Scientist: The target is a winged helix-turn-helix domain-containing protein from Fusobacteriales: MKYSFEKTGAAAGKVWNYLNENGATGIKAMVDNSELKKDEVLLALGWLFREEKIGSEKKGRTIVFFLK

The starting antibody Fv, numbered sequentially along each chain, is: VH: EVQLQQSGAELVKPGASVKLSCKASGYTFTNLIMYWVKQRPGQGPEWIGEILAEDGDTKFNEKFKSKATLTVDKSSSTAYIQLSSLTSEDSAVYYCSSLNNAEGNPKMDIYWGQGTTLTVSS VL: DVVMTQTPKFLLVSAGDRVTITCKASQSIERSVAWYQQKPGQSPKLLIYYASTRHTGVPDRFTGSGYGTDFTFTISAVQAEDLAVYFCQQSYGDPYTFGGGTKLEIK

The two are predicted to dock like this:
Amino acid sequence: MKYSFEKTGAAAGKVWNYLNENGATGIKAMVDNSELKKDEVLLALGWLFREEKIGSEKKGRTIVFFLK
Amino acid sequence: EVQLQQSGAELVKPGASVKLSCKASGYTFTNLIMYWVKQRPGQGPEWIGEILAEDGDTKFNEKFKSKATLTVDKSSSTAYIQLSSLTSEDSAVYYCSSLNNAEGNPKMDIYWGQGTTLTVSS
Amino acid sequence: DVVMTQTPKFLLVSAGDRVTITCKASQSIERSVAWYQQKPGQSPKLLIYYASTRHTGVPDRFTGSGYGTDFTFTISAVQAEDLAVYFCQQSYGDPYTFGGGTKLEIK
Repeated sequence: MKYSFEKTGAAAGKVWNYLNENGATGIKAMVDNSELKKDEVLLALGWLFREEKIGSEKKGRTIVFFLK
Repeated sequence: EVQLQQSGAELVKPGASVKLSCKASGYTFTNLIMYWVKQRPGQGPEWIGEILAEDGDTKFNEKFKSKATLTVDKSSSTAYIQLSSLTSEDSAVYYCSSLNNAEGNPKMDIYWGQGTTLTVSS
Repeated sequence: DVVMTQTPKFLLVSAGDRVTITCKASQSIERSVAWYQQKPGQSPKLLIYYASTRHTGVPDRFTGSGYGTDFTFTISAVQAEDLAVYFCQQSYGDPYTFGGGTKLEIK
């Protein structure tokens, strides 16, 4: 197994910081501007959702994520 | 500043087809979703459908799927709607509207054209 | 299709009055509602999106609220320049749908 609690928690921190610095954004921007792969970003978003720290909204054909 | 310039008013006979244009300027055209909206006097607007300027992919309100055809011409930054088999029910103002759909753009940057009046009369 | 039921259809008010317009969605659309102003002879202008976020340059007398199915748009003190038709629009599901509109006239 290549996923871990520690790695997912660290990724969640990185995604949170990215949203804090850049505002609402989508998954592609997070992947393109981080050291994280897409699956790591998705797990981090799940972590942040579980902590109730983010929401999402539809914008056109994309989904944007934002800090609560 | 994005501008959407629509073609001029049209007066056409029932049974004909018409093609309306919407030219975008002031932004990267391939980032846009182009929407088309029908508005008859005294009624709420109706969303006809949309087209992605990048690849021409469309979605339609099912009510208009057989009535409307959406296309884009990237070289002229222009979106088109063709309306077929016209009847008096198609008489309306037709608007184009654009949204910048670039990934990572949080701003709701939506713009509207000035509208094109279509009159279908015998 | 999501039906947006907008009320009232018509308002005649005095300058300075508070105006309240409502839209009810036939199913939950969370906060995916926008409010537009359309002045006579003009194209629609976006005022509010995501139920309560004011679009750039929109005066603070225009507000929106709601989540789920019930949405409210308010003008806290109407000005003569606010004469327009107002309508809500949902973007939660395809096709996007609009309310029937509210015509606002000022005495």

Colleague: All structures and outcomes here come from computation, not from experiment.

Scientist: What happens with heavy-chain N100D+E103D and light-chain S91L+Y96Q together?

Colleague: Heavy-chain Asn100 hydrogen-bonds through its backbone to target Lys59, and Glu103 to the backbone of target Ile27 and Lys28. Both light-chain residues hydrogen-bond to target Lys58. The design is a better predicted binder and becomes the parent. Heavy-chain Asp103 extends the backbone bonding to target Gly26 and Ala29, while the other replaced positions lose their hydrogen bonds. A short carboxylate plausibly suits the exposed amides where this target helix begins, though the replacements share the credit.

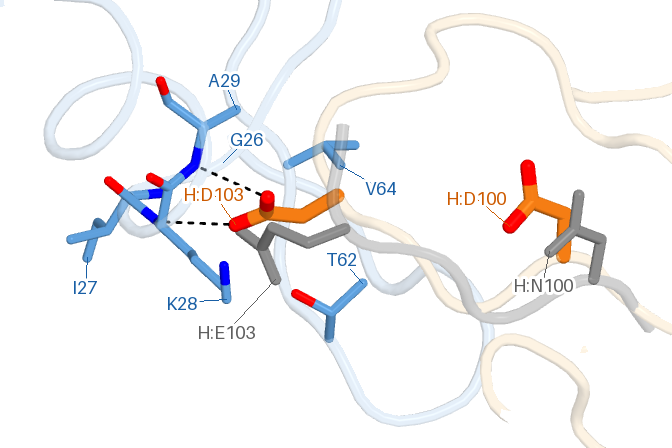
Heavy-chain N100D+E103D near target Gly26 to Ala29, with old side chains gray, new ones orange and target residues blue. Throughout, dashed lines are the polar contacts of just the one model drawn; a bond that most other predictions lack is treated as absent in the text.

Scientist: And light-chain D94E?

Colleague: Asp94 forms a salt bridge with target Lys58. Predicted binding is essentially unchanged, so the parent stays. Glutamate keeps the bridge, suggesting that either length serves.

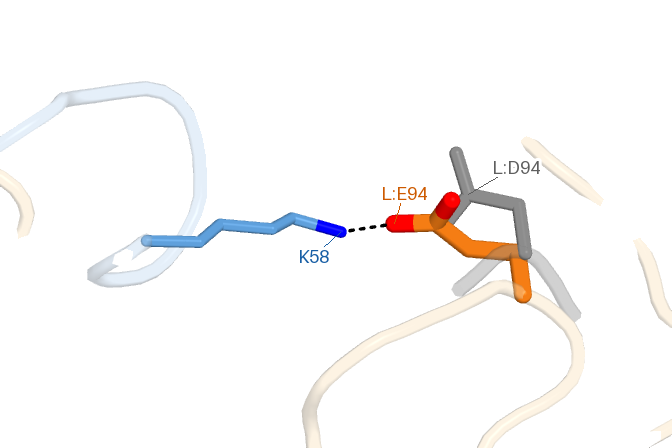
Light-chain D94E beside target Lys58.

Scientist: What about heavy-chain D103R?

Colleague: Asp103 bonds to the start of the target helix and rests against target Lys28. This is a poorer predicted binder. Arginine finds a salt bridge with target Asp32, but that apparently cannot offset losing the backbone bonds and bringing positive charge near Lys28.

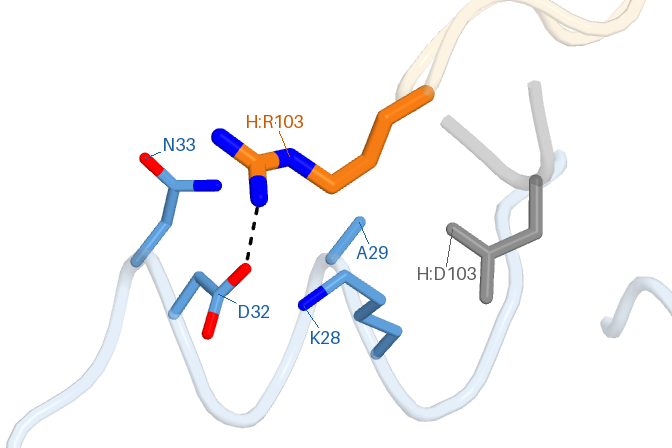
Heavy-chain D103R with target Lys28 and Asp32.

Scientist: How does heavy-chain G56D+P106T with light-chain H55Y+L91S fare?

Colleague: Heavy-chain Pro106 lies against target Gly23 and Ala24, light-chain Leu91 grazes target Lys58, and the other two have no lasting contact. The combination is a poorer predicted binder. Heavy-chain Thr106 sits against target Ala24 and Thr25, and heavy-chain Asp103 loses its bonds to target Gly26 and Ile27. Proline may hold CDR-H3 in shape, but its effect is not isolated here.

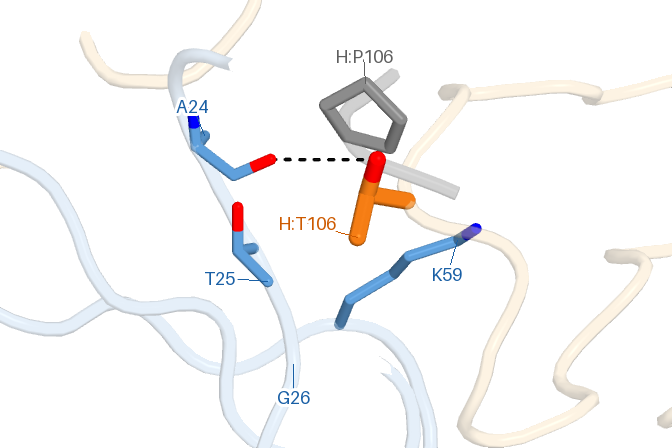
Heavy-chain P106T with target Ala24 and Thr25.

Scientist: What does light-chain Y92L do?

Colleague: Tyr92 only brushes target Lys58. The result is a comparable predicted binder, and the parent is kept. Leucine packs against that lysine and bonds to it through its backbone, yet these contacts bring no evident gain.

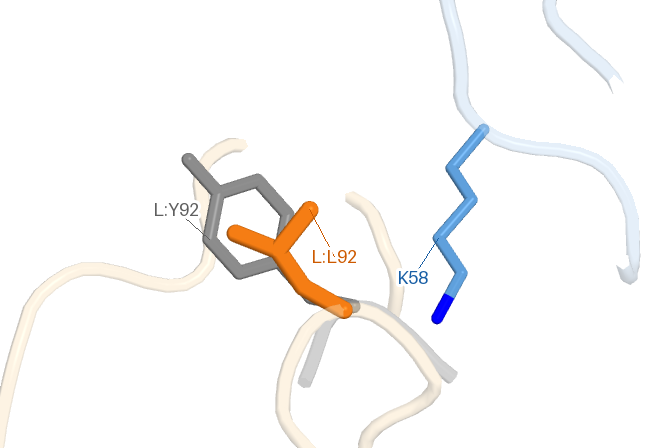
Light-chain Y92L beside target Lys58.

Scientist: And heavy-chain L99E+N101S+D103V with light-chain E30G?

Colleague: Heavy-chain Leu99 skims target Lys59 and Gly60, Asn101 bonds to the backbone of target Arg61, and Asp103 holds the helix start. Light-chain Glu30 grazes target Ser56. This is a far poorer predicted binder, with no reliable placement on the target. Valine's inability to hydrogen-bond through its side chain may contribute, but so may the other replacements.

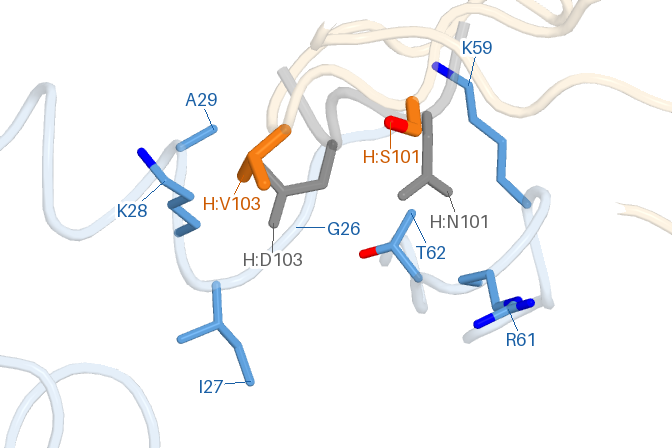
Heavy-chain N101S+D103V overlaid on the parent's pose, near target Gly26 to Ala29 and Arg61.

Scientist: What about heavy-chain L99G alone?

Colleague: Leu99 has only light contact with target Lys59 and Gly60. Glycine makes a much poorer predicted binder, whose binding position is uncertain. Such slight contacts don't explain this; perhaps leucine supports the base of CDR-H3.

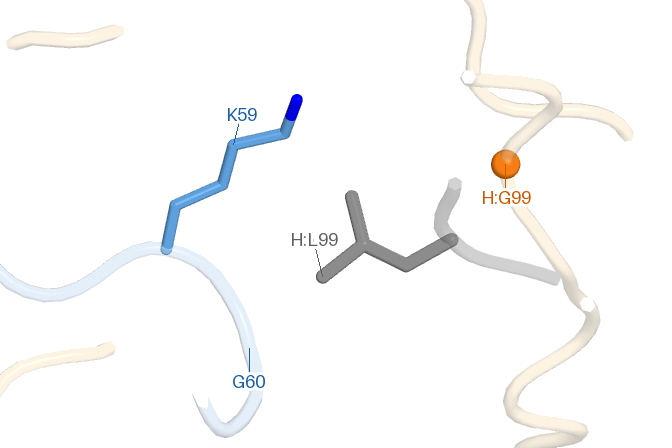
Heavy-chain L99G overlaid on the parent's pose, near target Lys59 and Gly60.

Scientist: How about heavy-chain D103N?

Colleague: Asp103 bonds along the target backbone from Gly26 to Ala29. The amide version is a poorer predicted binder. Asparagine touches target Lys28 and Ala29 without those bonds. Since its size is similar, the charge probably matters.

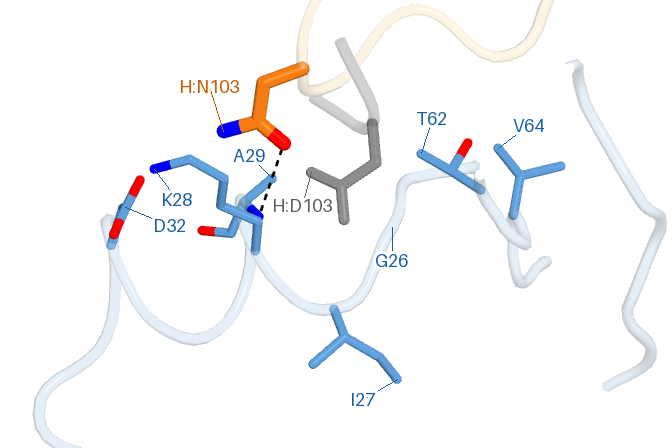
Heavy-chain D103N with target Gly26 to Ala29.

Scientist: And heavy-chain D103S?

Colleague: Besides those bonds, Asp103 contacts target Lys28 and Thr62. Serine also yields a poorer predicted binder. It hydrogen-bonds with target Thr25, Gly26 and Ala29 but misses Ile27 and Lys28, so a hydroxyl seems only a partial substitute for the carboxylate.

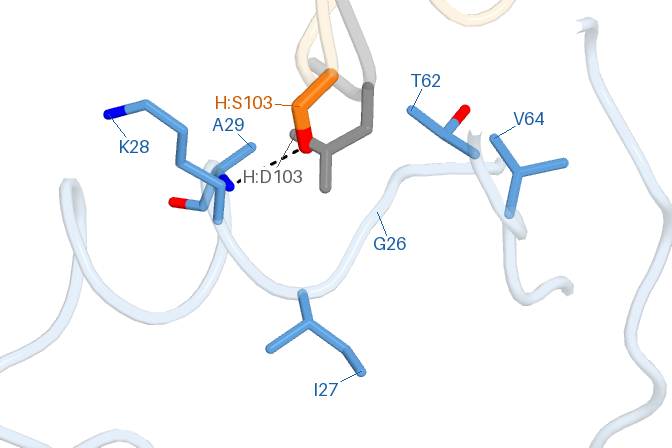
Heavy-chain D103S with target Gly26 to Ala29 and Thr62.

Scientist: What comes of heavy-chain D103E+P106G with light-chain R31Y+D94E?

Colleague: Heavy-chain Asp103 and Pro106 meet the target helix and the loop before it. Light-chain Arg31 and Asp94 form salt bridges with target Glu57 and Lys58, respectively. The design is a poorer predicted binder. Heavy-chain Glu103 lacks the backbone bonds, and Gly106 makes only glancing contact. Light-chain Tyr31 trades its bridge for a backbone hydrogen bond, while Glu94 keeps its own. Since D94E is neutral alone, the others are likelier causes.

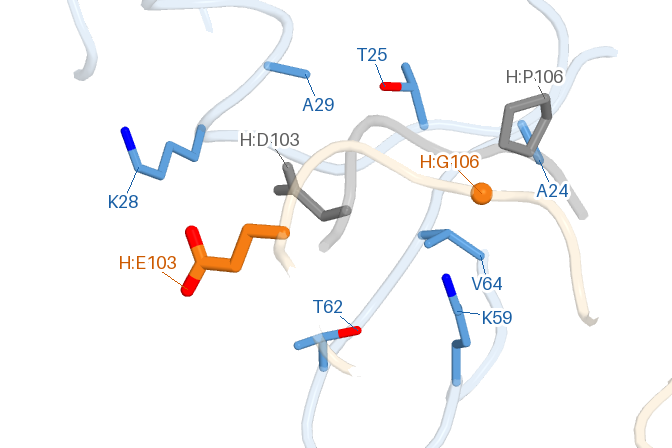
Heavy-chain D103E+P106G with target Ala24, Thr25 and Lys28.

Scientist: What about heavy-chain E50L?

Colleague: Glu50 forms a salt bridge with target Arg61. Leucine gives a far poorer predicted binder. It scarcely reaches the arginine, the antibody shifts, and heavy-chain Asp57 loses its bridge to Arg61 too. The acidic pair likely anchors this target loop.

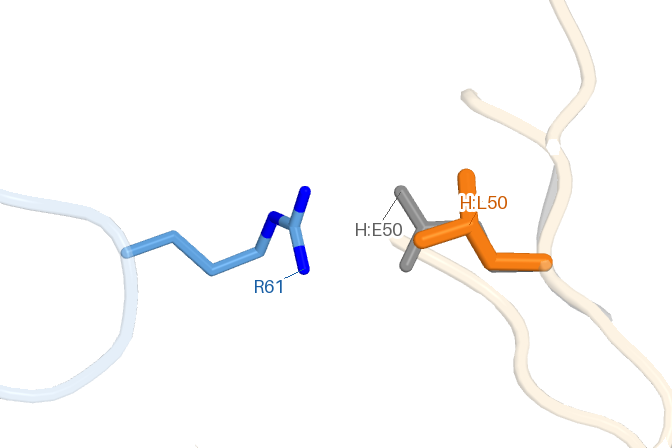
Heavy-chain E50L beside target Arg61.

Scientist: And heavy-chain P106E?

Colleague: Pro106 rests on target Gly23 and Ala24. This design is a much poorer predicted binder, with no dependable docking. These small target residues offer no charged partner, and CDR-H3 may need proline's rigidity, consistent with the threonine and glycine designs.

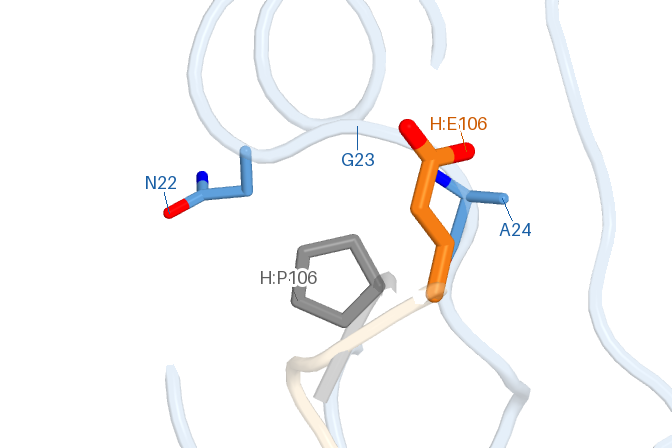
Heavy-chain P106E overlaid on the parent's pose, near target Asn22 to Ala24.

Scientist: How does heavy-chain L52Y do?

Colleague: Leu52 lightly touches target Arg61. Tyrosine makes a poorer predicted binder. Its ring lies against the arginine, while heavy-chain Lys59 loses its packing there, so the bulk may disturb the arrangement around Arg61.

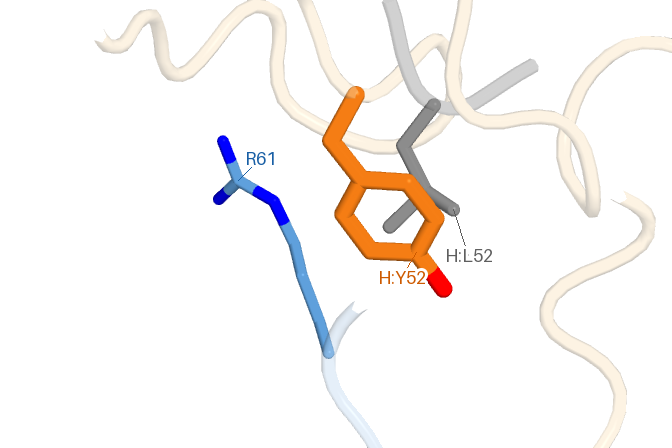
Heavy-chain L52Y beside target Arg61.

Scientist: What about heavy-chain N105R?

Colleague: Asn105 bonds through its backbone to target Lys59. The result is a far poorer predicted binder. That bond survives, but heavy-chain Ala102 loses its bond to the same lysine, and heavy-chain Asp103 loses its bond to target Ile27. The long, positive side chain may distort CDR-H3.

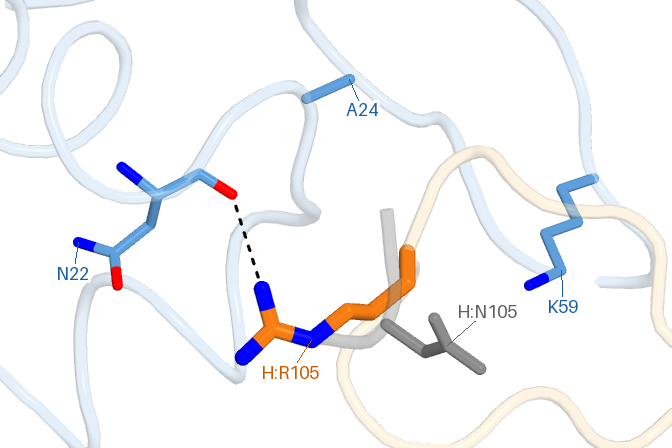
Heavy-chain N105R with target Asn22, Ala24 and Lys59.

Scientist: And heavy-chain A102E?

Colleague: Ala102 also bonds through its backbone to target Lys59. This is a better predicted binder and becomes the parent. Glutamate keeps the bond and adds no direct contact. Heavy-chain Asp100 gains a salt bridge to that lysine, while heavy-chain Lys107 loses its backbone bond to it. The benefit may be indirect, through loop adjustment or extra negative charge facing a basic surface.

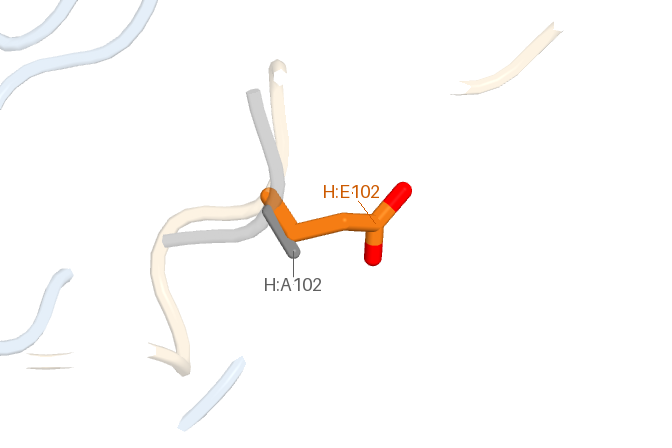
Heavy-chain A102E, with no target residue near enough to be drawn.

Scientist: What happens with heavy-chain D100N+E102S+G104K and light-chain D94V?

Colleague: Heavy-chain Asp100 and Glu102 engage target Lys59, Gly104 brushes target Thr25 and Ala29, and light-chain Asp94 pairs with target Lys58. Together the replacements give a poorer predicted binder. Heavy-chain Ser102 retains the backbone bond and Lys104 meets target Ala29, but the salt bridges to both target lysines vanish. The shift toward positive charge probably hurts, though no replacement can be singled out.

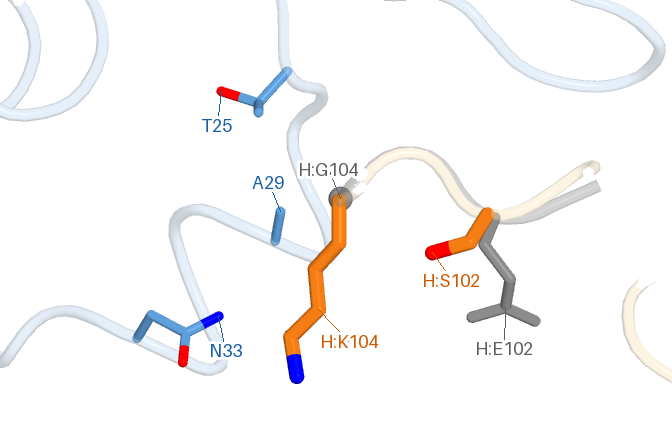
Heavy-chain E102S+G104K with target Thr25, Ala29 and Asn33.

Scientist: And heavy-chain I33S+K59Q+G104F with light-chain D94W?

Colleague: Heavy-chain Ile33 contacts target Gly60 and Arg61, and heavy-chain Lys59 lies against that arginine despite their like charges. Heavy-chain Gly104 skims the target, and light-chain Asp94 bridges to target Lys58. This is a far poorer predicted binder, with no trustworthy pose. Lost packing, lost charge or added bulk could each be responsible.

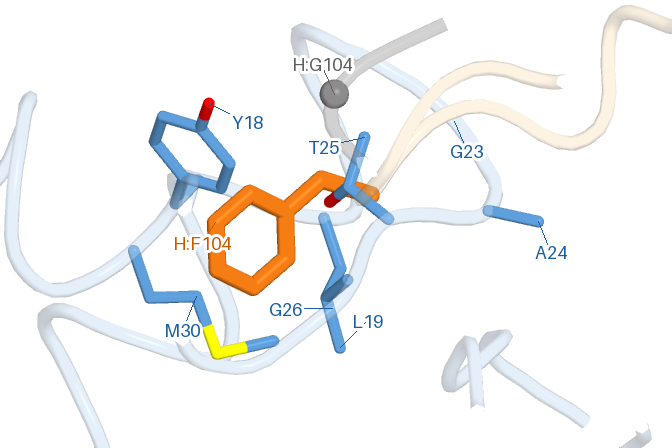
Heavy-chain G104F overlaid on the parent's pose, near target Tyr18 and Gly23 to Gly26.

Scientist: Which design is best overall?

Colleague: The one carrying heavy-chain N100D+A102E+E103D and light-chain S91L+Y96Q. It is a far better predicted binder than the start, with moderate confidence in its modelled interface: VH: EVQLQQSGAELVKPGASVKLSCKASGYTFTNLIMYWVKQRPGQGPEWIGEILAEDGDTKFNEKFKSKATLTVDKSSSTAYIQLSSLTSEDSAVYYCSSLDNEDGNPKMDIYWGQGTTLTVSS VL: DVVMTQTPKFLLVSAGDRVTITCKASQSIERSVAWYQQKPGQSPKLLIYYASTRHTGVPDRFTGSGYGTDFTFTISAVQAEDLAVYFCQQLYGDPQTFGGGTKLEIK

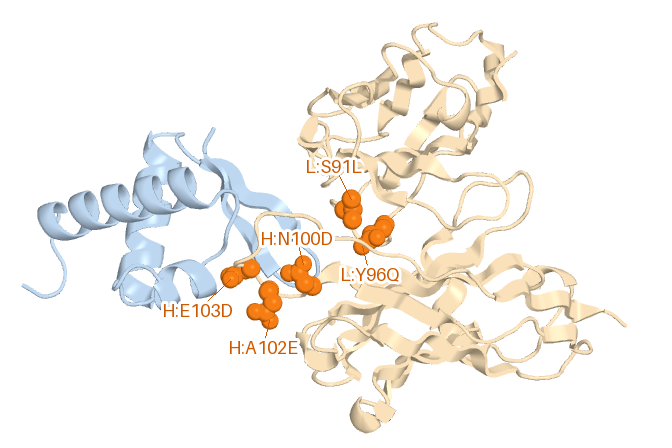
The whole final complex, with the target pale blue, the binder pale orange and side chains that differ from the start as orange spheres.

Scientist: What does this target want from a binder?

Colleague: The predictions favor well-placed acids. In the heavy chain, that means aspartate at 103 for the helix start, Glu50 and Asp57 around target Arg61, Asp100 for target Lys59, and glutamate at 102. Light-chain position 94 takes either acid for target Lys58, while light-chain Arg31 complements target Glu57.

They also favor keeping heavy-chain Leu99, Asn105 and Pro106, which seem to shape CDR-H3 so that its backbone bonds to target Lys59. They disfavor neutral residues at heavy-chain 103, arginine at 103 or 105, leucine at 50 and a bulky tyrosine at 52.